Q: What is the target, and how does the starting design sit on it?

A: The target is an Hpt domain-containing protein from Pseudomonadota, and the binder is a nanobody. All structures and outcomes here are computed, not measured.

Target: MELLKSSRLDREELLRLSPEDDREALAVVAHKIKGAARIAQASRLIECCDELEDACQQALASQEIARRWAATSQAMLELAQALQQQLTLADQGTVSES

Starting binder: QVQLVETGGGLVQAGGSLRLSCVASGGTSSINGMGWFRQAPGKERDFVAGINLKSGRKYYQDSVKGRFTISRDNAKNTVYLQMNSLKPEDTAVYYCKAVEPGYYDPFLFADVWGRGTLVTVSS

The two are predicted to dock like this:
């Protein structure tokens, strides 16, 4: 619920940034997303964020950063779907007739 | 702020070899990564090779894999580019790049470039 909302906002922020021009902002966003991913125990997203954050600090081609940016965005979509599923199941349990 | 000085450029025949050096001095004591980029006339500056100075992980553009080797001096802050089997298409100005973390905020990265060294490969 609060985590799902913040996850969607963080993904929107990630998608607005450019691997070519916004390495500092990307590293900050990746670090923030990693914090949320640890709370959600989303191990794949944690790994994607680690790789993206590291790539932003290196003398690399922007294509290497872009690959990790895209992987992070996809992993965030997967997390949002899992969180939505969890909320749907909780609502069904809450609404059920006692 | 770190300063970068490249050496080792020159004229060489196709099939030959050159070794570029990049010495980093001054600035902070910590550099996250160093690498080599190149720019041929009328083209954008392209990545050639990079090294993560913490982990030692090396990266290469596909067109130079097996021909170029990036390495570092254990005394640190010096990187080399060994260029073998040179082709005329490798002709470019080669620039050293370093990425420094910010003094107060490690996420405020600073890119530092050298002045470049010309490599000319004749056919």

Numbering is sequential along each chain, with no antibody scheme. The binder's CDR3 lies against the target's helices, while CDR2 and the framework residues F37 and F47 meet the target's loop from Q58 to A61. This design is our first parent sequence.

Q: Is D111G predicted to let the binder engage the target more strongly?

A: No, far less strongly. D111 in CDR3 forms a salt bridge with the target's R23. Glycine removes that charge pairing, which may be why no reliable pose emerges.

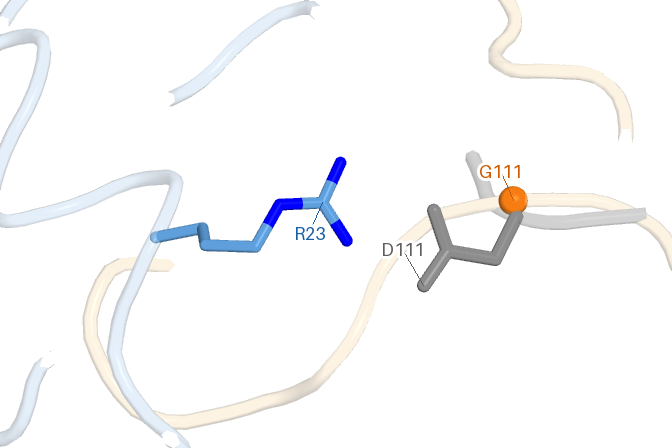
D111G on the parent's pose near target R23, with old side chains gray, new ones orange and target residues blue throughout. The close-ups each come from a single predicted structure, whose polar contacts are dashed; the description keeps to bonds found in a majority of the models.

Q: Would swapping the parent sequence for the N32D variant improve our predicted hit?

A: No, it is a large setback. N32 in CDR1 rests against the target's Q57, and the variant has no dependable placement. Aspartate is similar in size, so its charge or its inability to donate a hydrogen bond may be responsible.

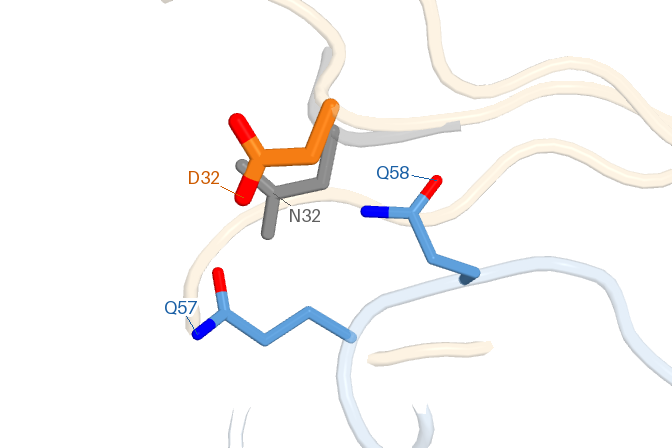
N32D on the parent's pose, with target Q57 and Q58.

Q: Following Y59K/D111M, how does predicted binding compare with the parent sequence?

A: It is much worse, with no settled pose. The binder gives up both the CDR2 ring that lies on target L60 and the charge that pairs with target R23. Either loss could be enough.

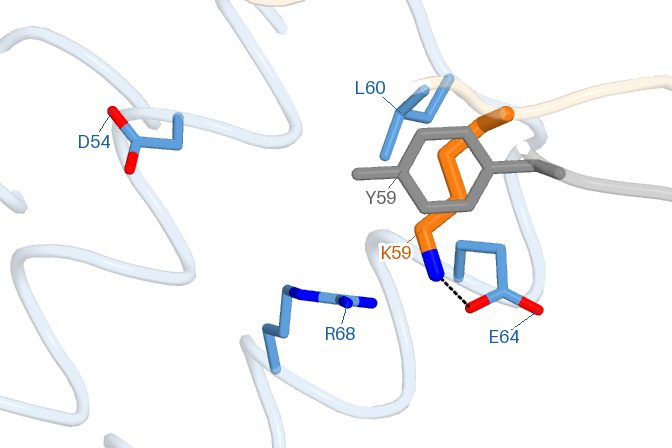
Y59K with target D54, L60, E64 and R68.

Q: Should Y59S give stronger engagement?

A: No, the prediction is far weaker, and the binder's position is uncertain. Serine keeps a hydroxyl but lacks the ring, suggesting that the target's L60 needs a broad nonpolar partner.

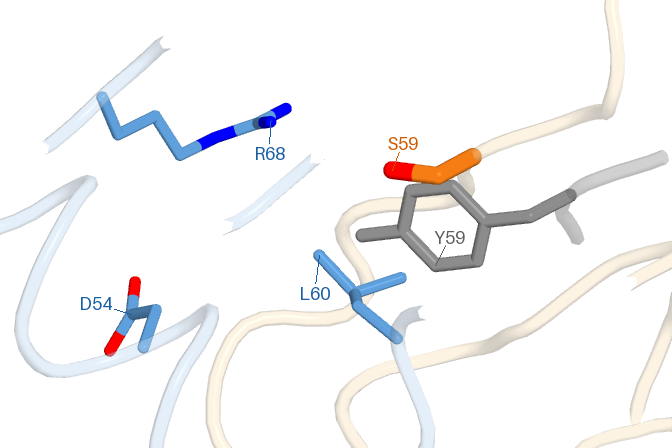
Y59S with target D54, L60 and R68.

Q: Would G33T/I51M be a predicted improvement?

A: No, a major setback, without a credible pose. G33 in CDR1 skims target Q57 to A59, and I51 in CDR2 grazes Q58. Threonine might crowd the target, but the two effects cannot be separated.

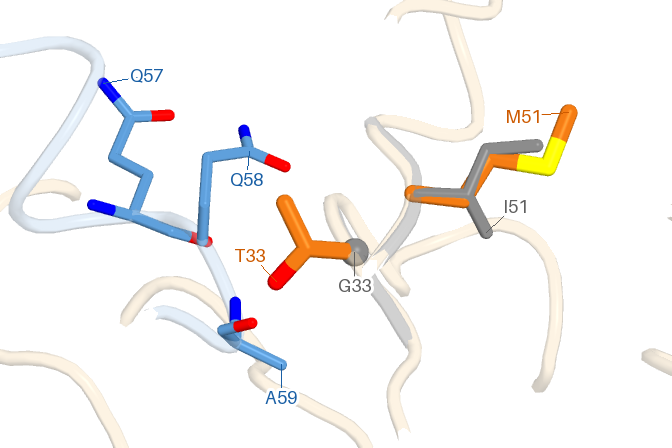
G33T/I51M on the parent's pose, with target Q57, Q58 and A59.

Q: How does modelled binding compare after P101S?

A: It is far better, and this becomes the parent sequence. P101 in CDR3 has no consistent target contact, and serine only brushes Q57, too little to explain the gain. Removing proline's backbone constraint may let the loop settle. In this design the binder's N32 also hydrogen-bonds to target Q57.

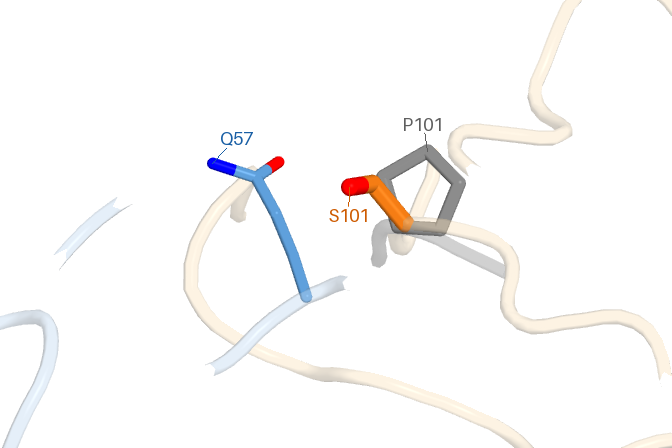
P101S with target Q57.

Q: Is Y59K/F107L expected to strengthen engagement?

A: No, it weakens it greatly, and no trustworthy pose remains. Two aromatic rings go at once: Y59 from target L60, and CDR3's F107 from the helix face of A27, V28 and H31. Their shares of the loss are unclear.

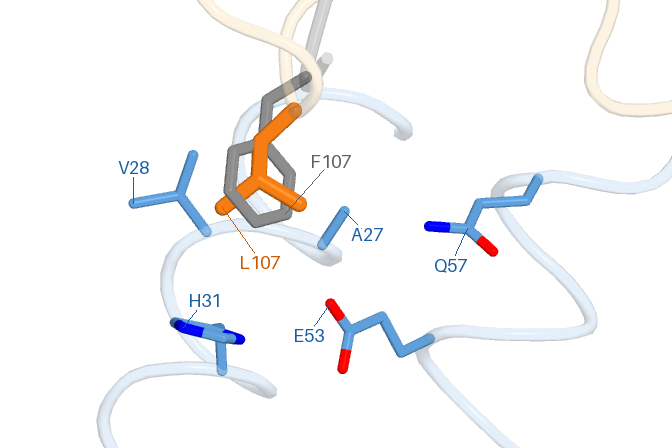
F107L with target A27, V28, H31, E53 and Q57.

Q: Would moving to S101D/F107Y improve the predicted hit?

A: No, it is a large step back. Y107 keeps target A27 and V28 and hydrogen-bonds to E53, but loses H31. D101 no longer reaches target Q57, and the N32 hydrogen bond to Q57 disappears. CDR3 may have shifted, though neither substitution can be singled out.

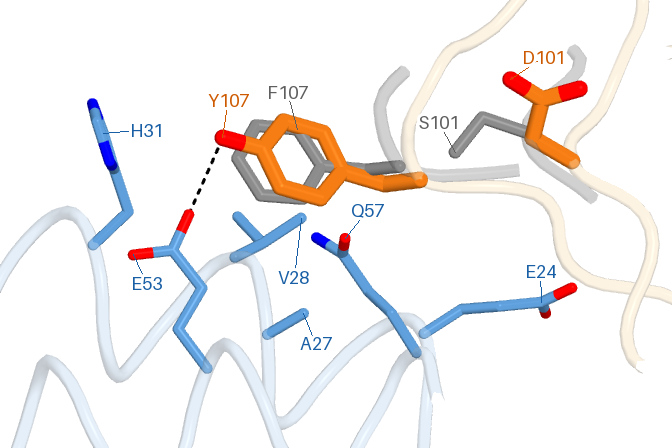
S101D/F107Y with target E24, A27, V28, H31, E53 and Q57.

Q: Where does Y59E/S101Q leave predicted binding?

A: Plainly below the parent sequence. E59 still lies on target L60 and gains a salt bridge with R68, but sits near the like-charged E64. Q101 grazes target Q57 much as serine does. The new charge pair may not repay the lost ring and the repulsion.

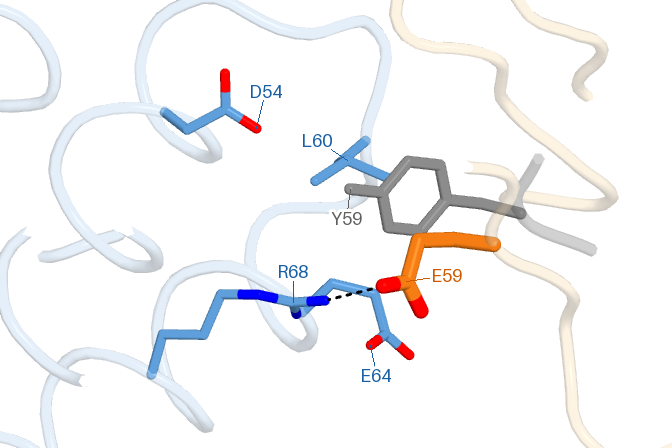
Y59E with target D54, L60, E64 and R68.

Q: Will G35Q/L108D make the modelled binder engage more strongly?

A: No, much less strongly, with no clear placement. G35 in CDR1 lightly meets target A59, and L108 in CDR3 lightly meets E24. Glutamine may not fit, and aspartate may repel E24.

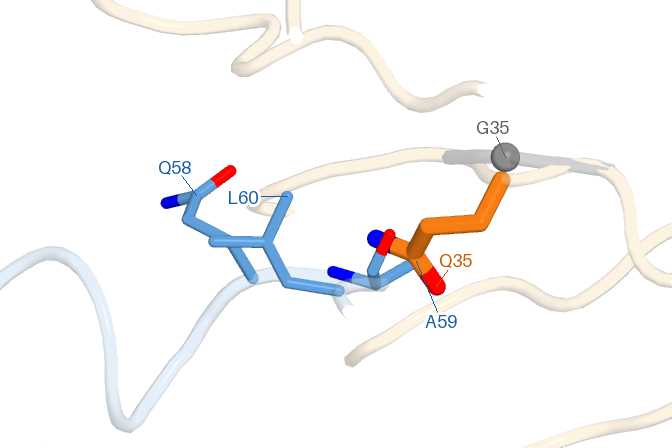
G35Q on the parent's pose, with target Q58, A59 and L60.

Q: Would I51V/F107L be a predicted upgrade?

A: No, a large setback. V51 grazes target Q58 as before. L107 touches A27, H31 and E53 but loses V28, and the N32 hydrogen bond to Q57 goes too. Leucine may cover this helix less well than a flat ring, although it is not tested alone.

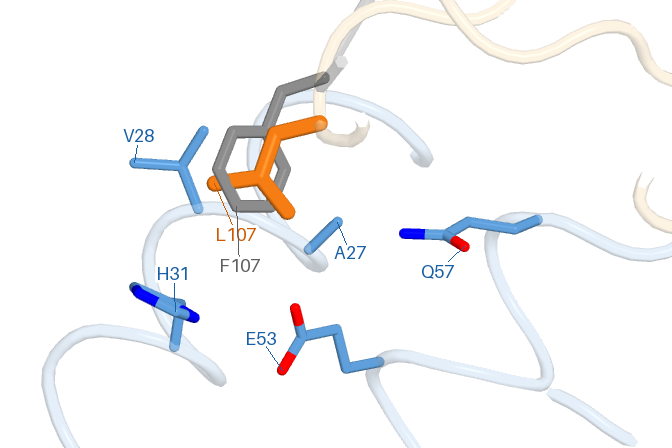
F107L with target A27, V28, H31, E53 and Q57.

Q: After V99N, how does predicted binding compare?

A: It is far worse, and the pose is unresolved. V99 in CDR3 nestles against target Q57, Q58 and A59. A polar amide probably suits this sheltered spot poorly, since burying it without hydrogen-bond partners is costly.

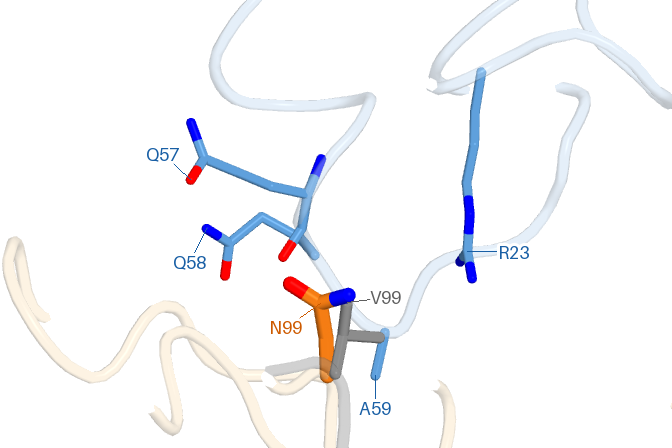
V99N on the parent's pose, with target R23, Q57, Q58 and A59.

Q: Should G33Y/L108M tighten the binder's hold?

A: No, the predicted hold is far weaker, with no reliable pose. Methionine is a mild change beside target E24, whereas tyrosine adds much bulk facing Q57 to A59. Crowding at position 33 would fit G33T/I51M too, but remains an inference.

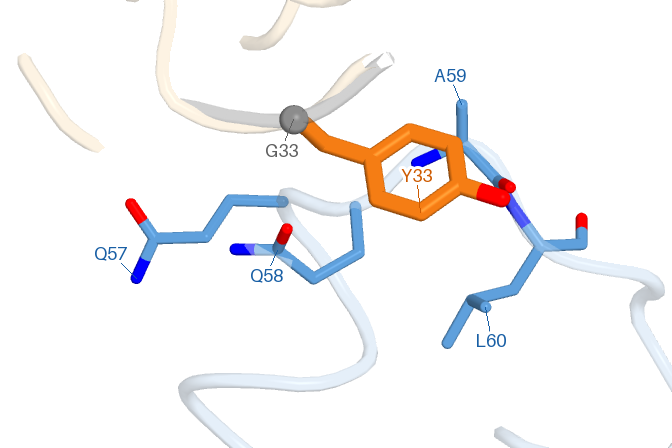
G33Y on the parent's pose, with target Q57, Q58, A59 and L60.

Q: Would swapping to F107Y/L108T improve our predicted hit?

A: Yes, a plain improvement, and it becomes the parent sequence. Y107 keeps the ring against target A27, V28 and H31, reaches E53, and hydrogen-bonds to both H31 and E53. T108 only brushes E24, as leucine does. The new bonds are a plausible cause, but tyrosine fares poorly alongside D101, so its neighbours seem to matter and the credit belongs to the pair.

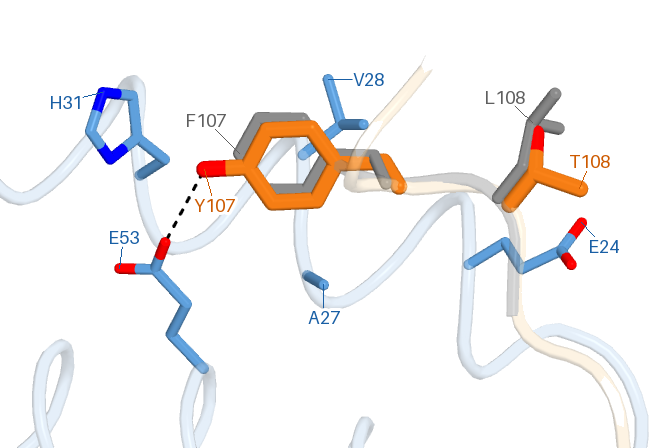
F107Y/L108T with target E24, A27, V28, H31 and E53.

Q: Following N32L, how does computed binding compare?

A: It is much worse. Leucine still rests on target Q57 but cannot hydrogen-bond to it. The binder's F37 gains contact with L60, while Y107 loses its packing against E53. Together with N32D, this suggests that the position needs a neutral amide.

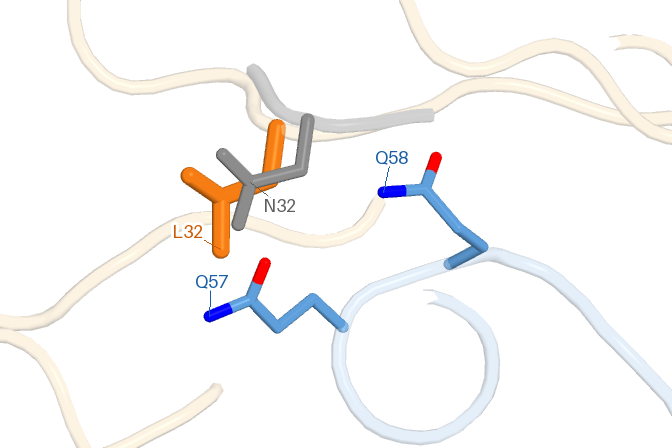
N32L with target Q57 and Q58.

Q: Is Y103P predicted to give stronger engagement?

A: No, about the same, so the parent sequence stays. Neither residue at this CDR3 position keeps contact with the target, and the loop apparently accommodates proline here.

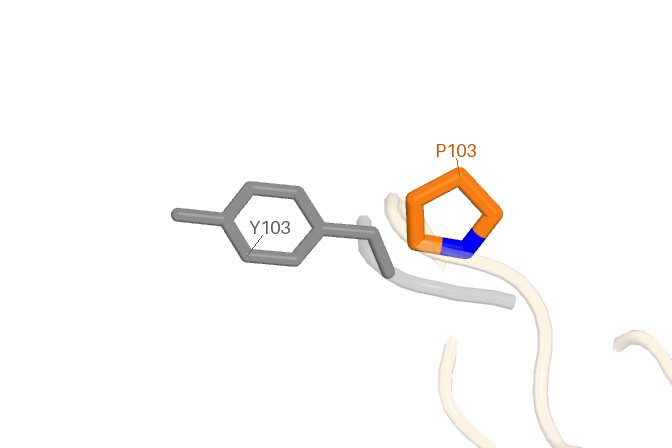
Y103P, with no target residue close enough to draw.

Q: Would the L53W variant improve the modelled hit?

A: No, it is a lateral change and is not kept. This CDR2 position only skims target Q58 with either side chain, so the larger ring seems to find nothing more to cover.

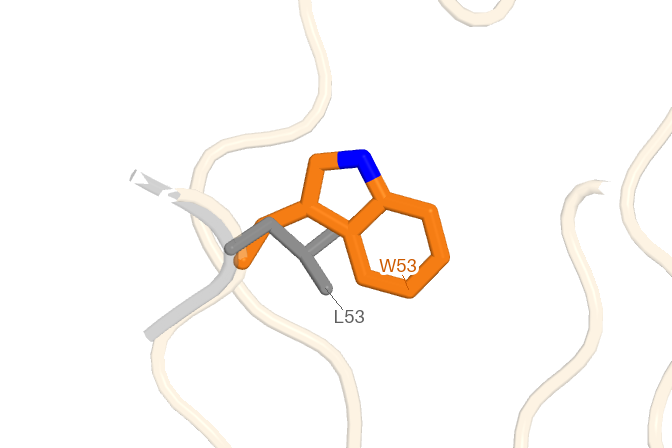
L53W, with no target residue near enough to show.

Q: How does predicted binding compare after G50Y/I51V?

A: It is far worse, without a convincing pose. G50 in CDR2 lies lightly against target A59 and L60, where tyrosine may have no room. Valine shortens the side chain near Q58 and also appears in another weakened design, so it cannot be cleared.

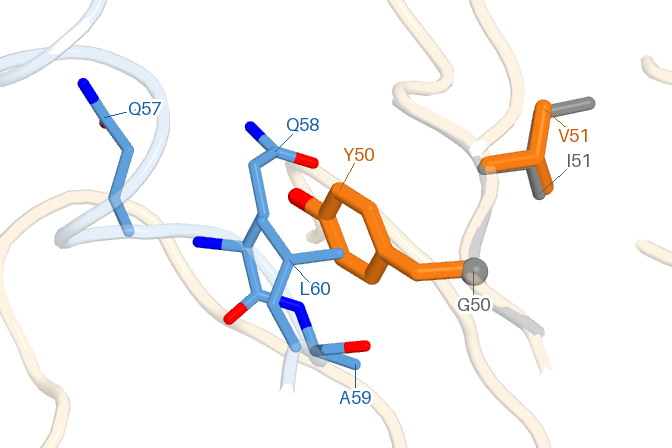
G50Y/I51V on the parent's pose, with target Q57, Q58, A59 and L60.

Q: Which design comes out best overall?

A: The one carrying P101S/F107Y/L108T. It is predicted to bind far better than the start, with moderate confidence in the modelled interface.

Final binder: QVQLVETGGGLVQAGGSLRLSCVASGGTSSINGMGWFRQAPGKERDFVAGINLKSGRKYYQDSVKGRFTISRDNAKNTVYLQMNSLKPEDTAVYYCKAVESGYYDPYTFADVWGRGTLVTVSS

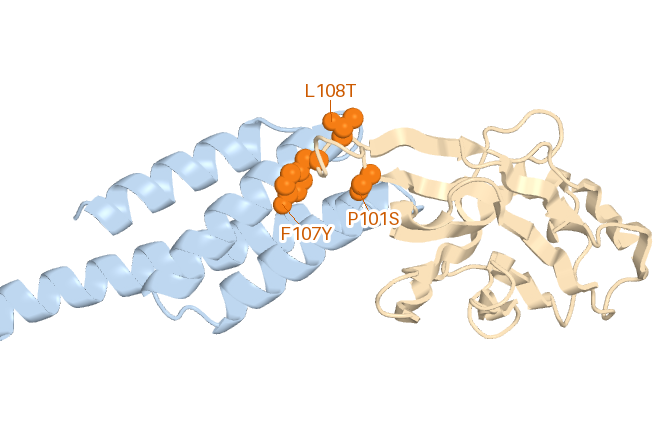
The whole final complex, with the target pale blue, the binder pale orange and the changed side chains as orange spheres.

Q: What does this target want from a binder?

A: On the target's helices, the predictions favor an aromatic ring at binder position 107 over A27, V28 and H31, best as a tyrosine bonding to H31 and E53, accompanied by S101 and T108. They also favor keeping the acidic D111 opposite target R23.

Around target Q57 and the following loop, they favor the amide of N32, the compact nonpolar V99 and the ring of Y59 on target L60. The binder's F37, F47, N52, K97 and F109 also carry contacts, though no substitution tests them. Binder positions 53 and 103 each tolerate the one change tried.

The predictions argue against restoring proline at 101, dropping the rings at 59 or 107, or removing the charge at 111. Enlarging the binder's glycines at 33, 35 and 50 also looks risky, although that evidence comes only from paired substitutions.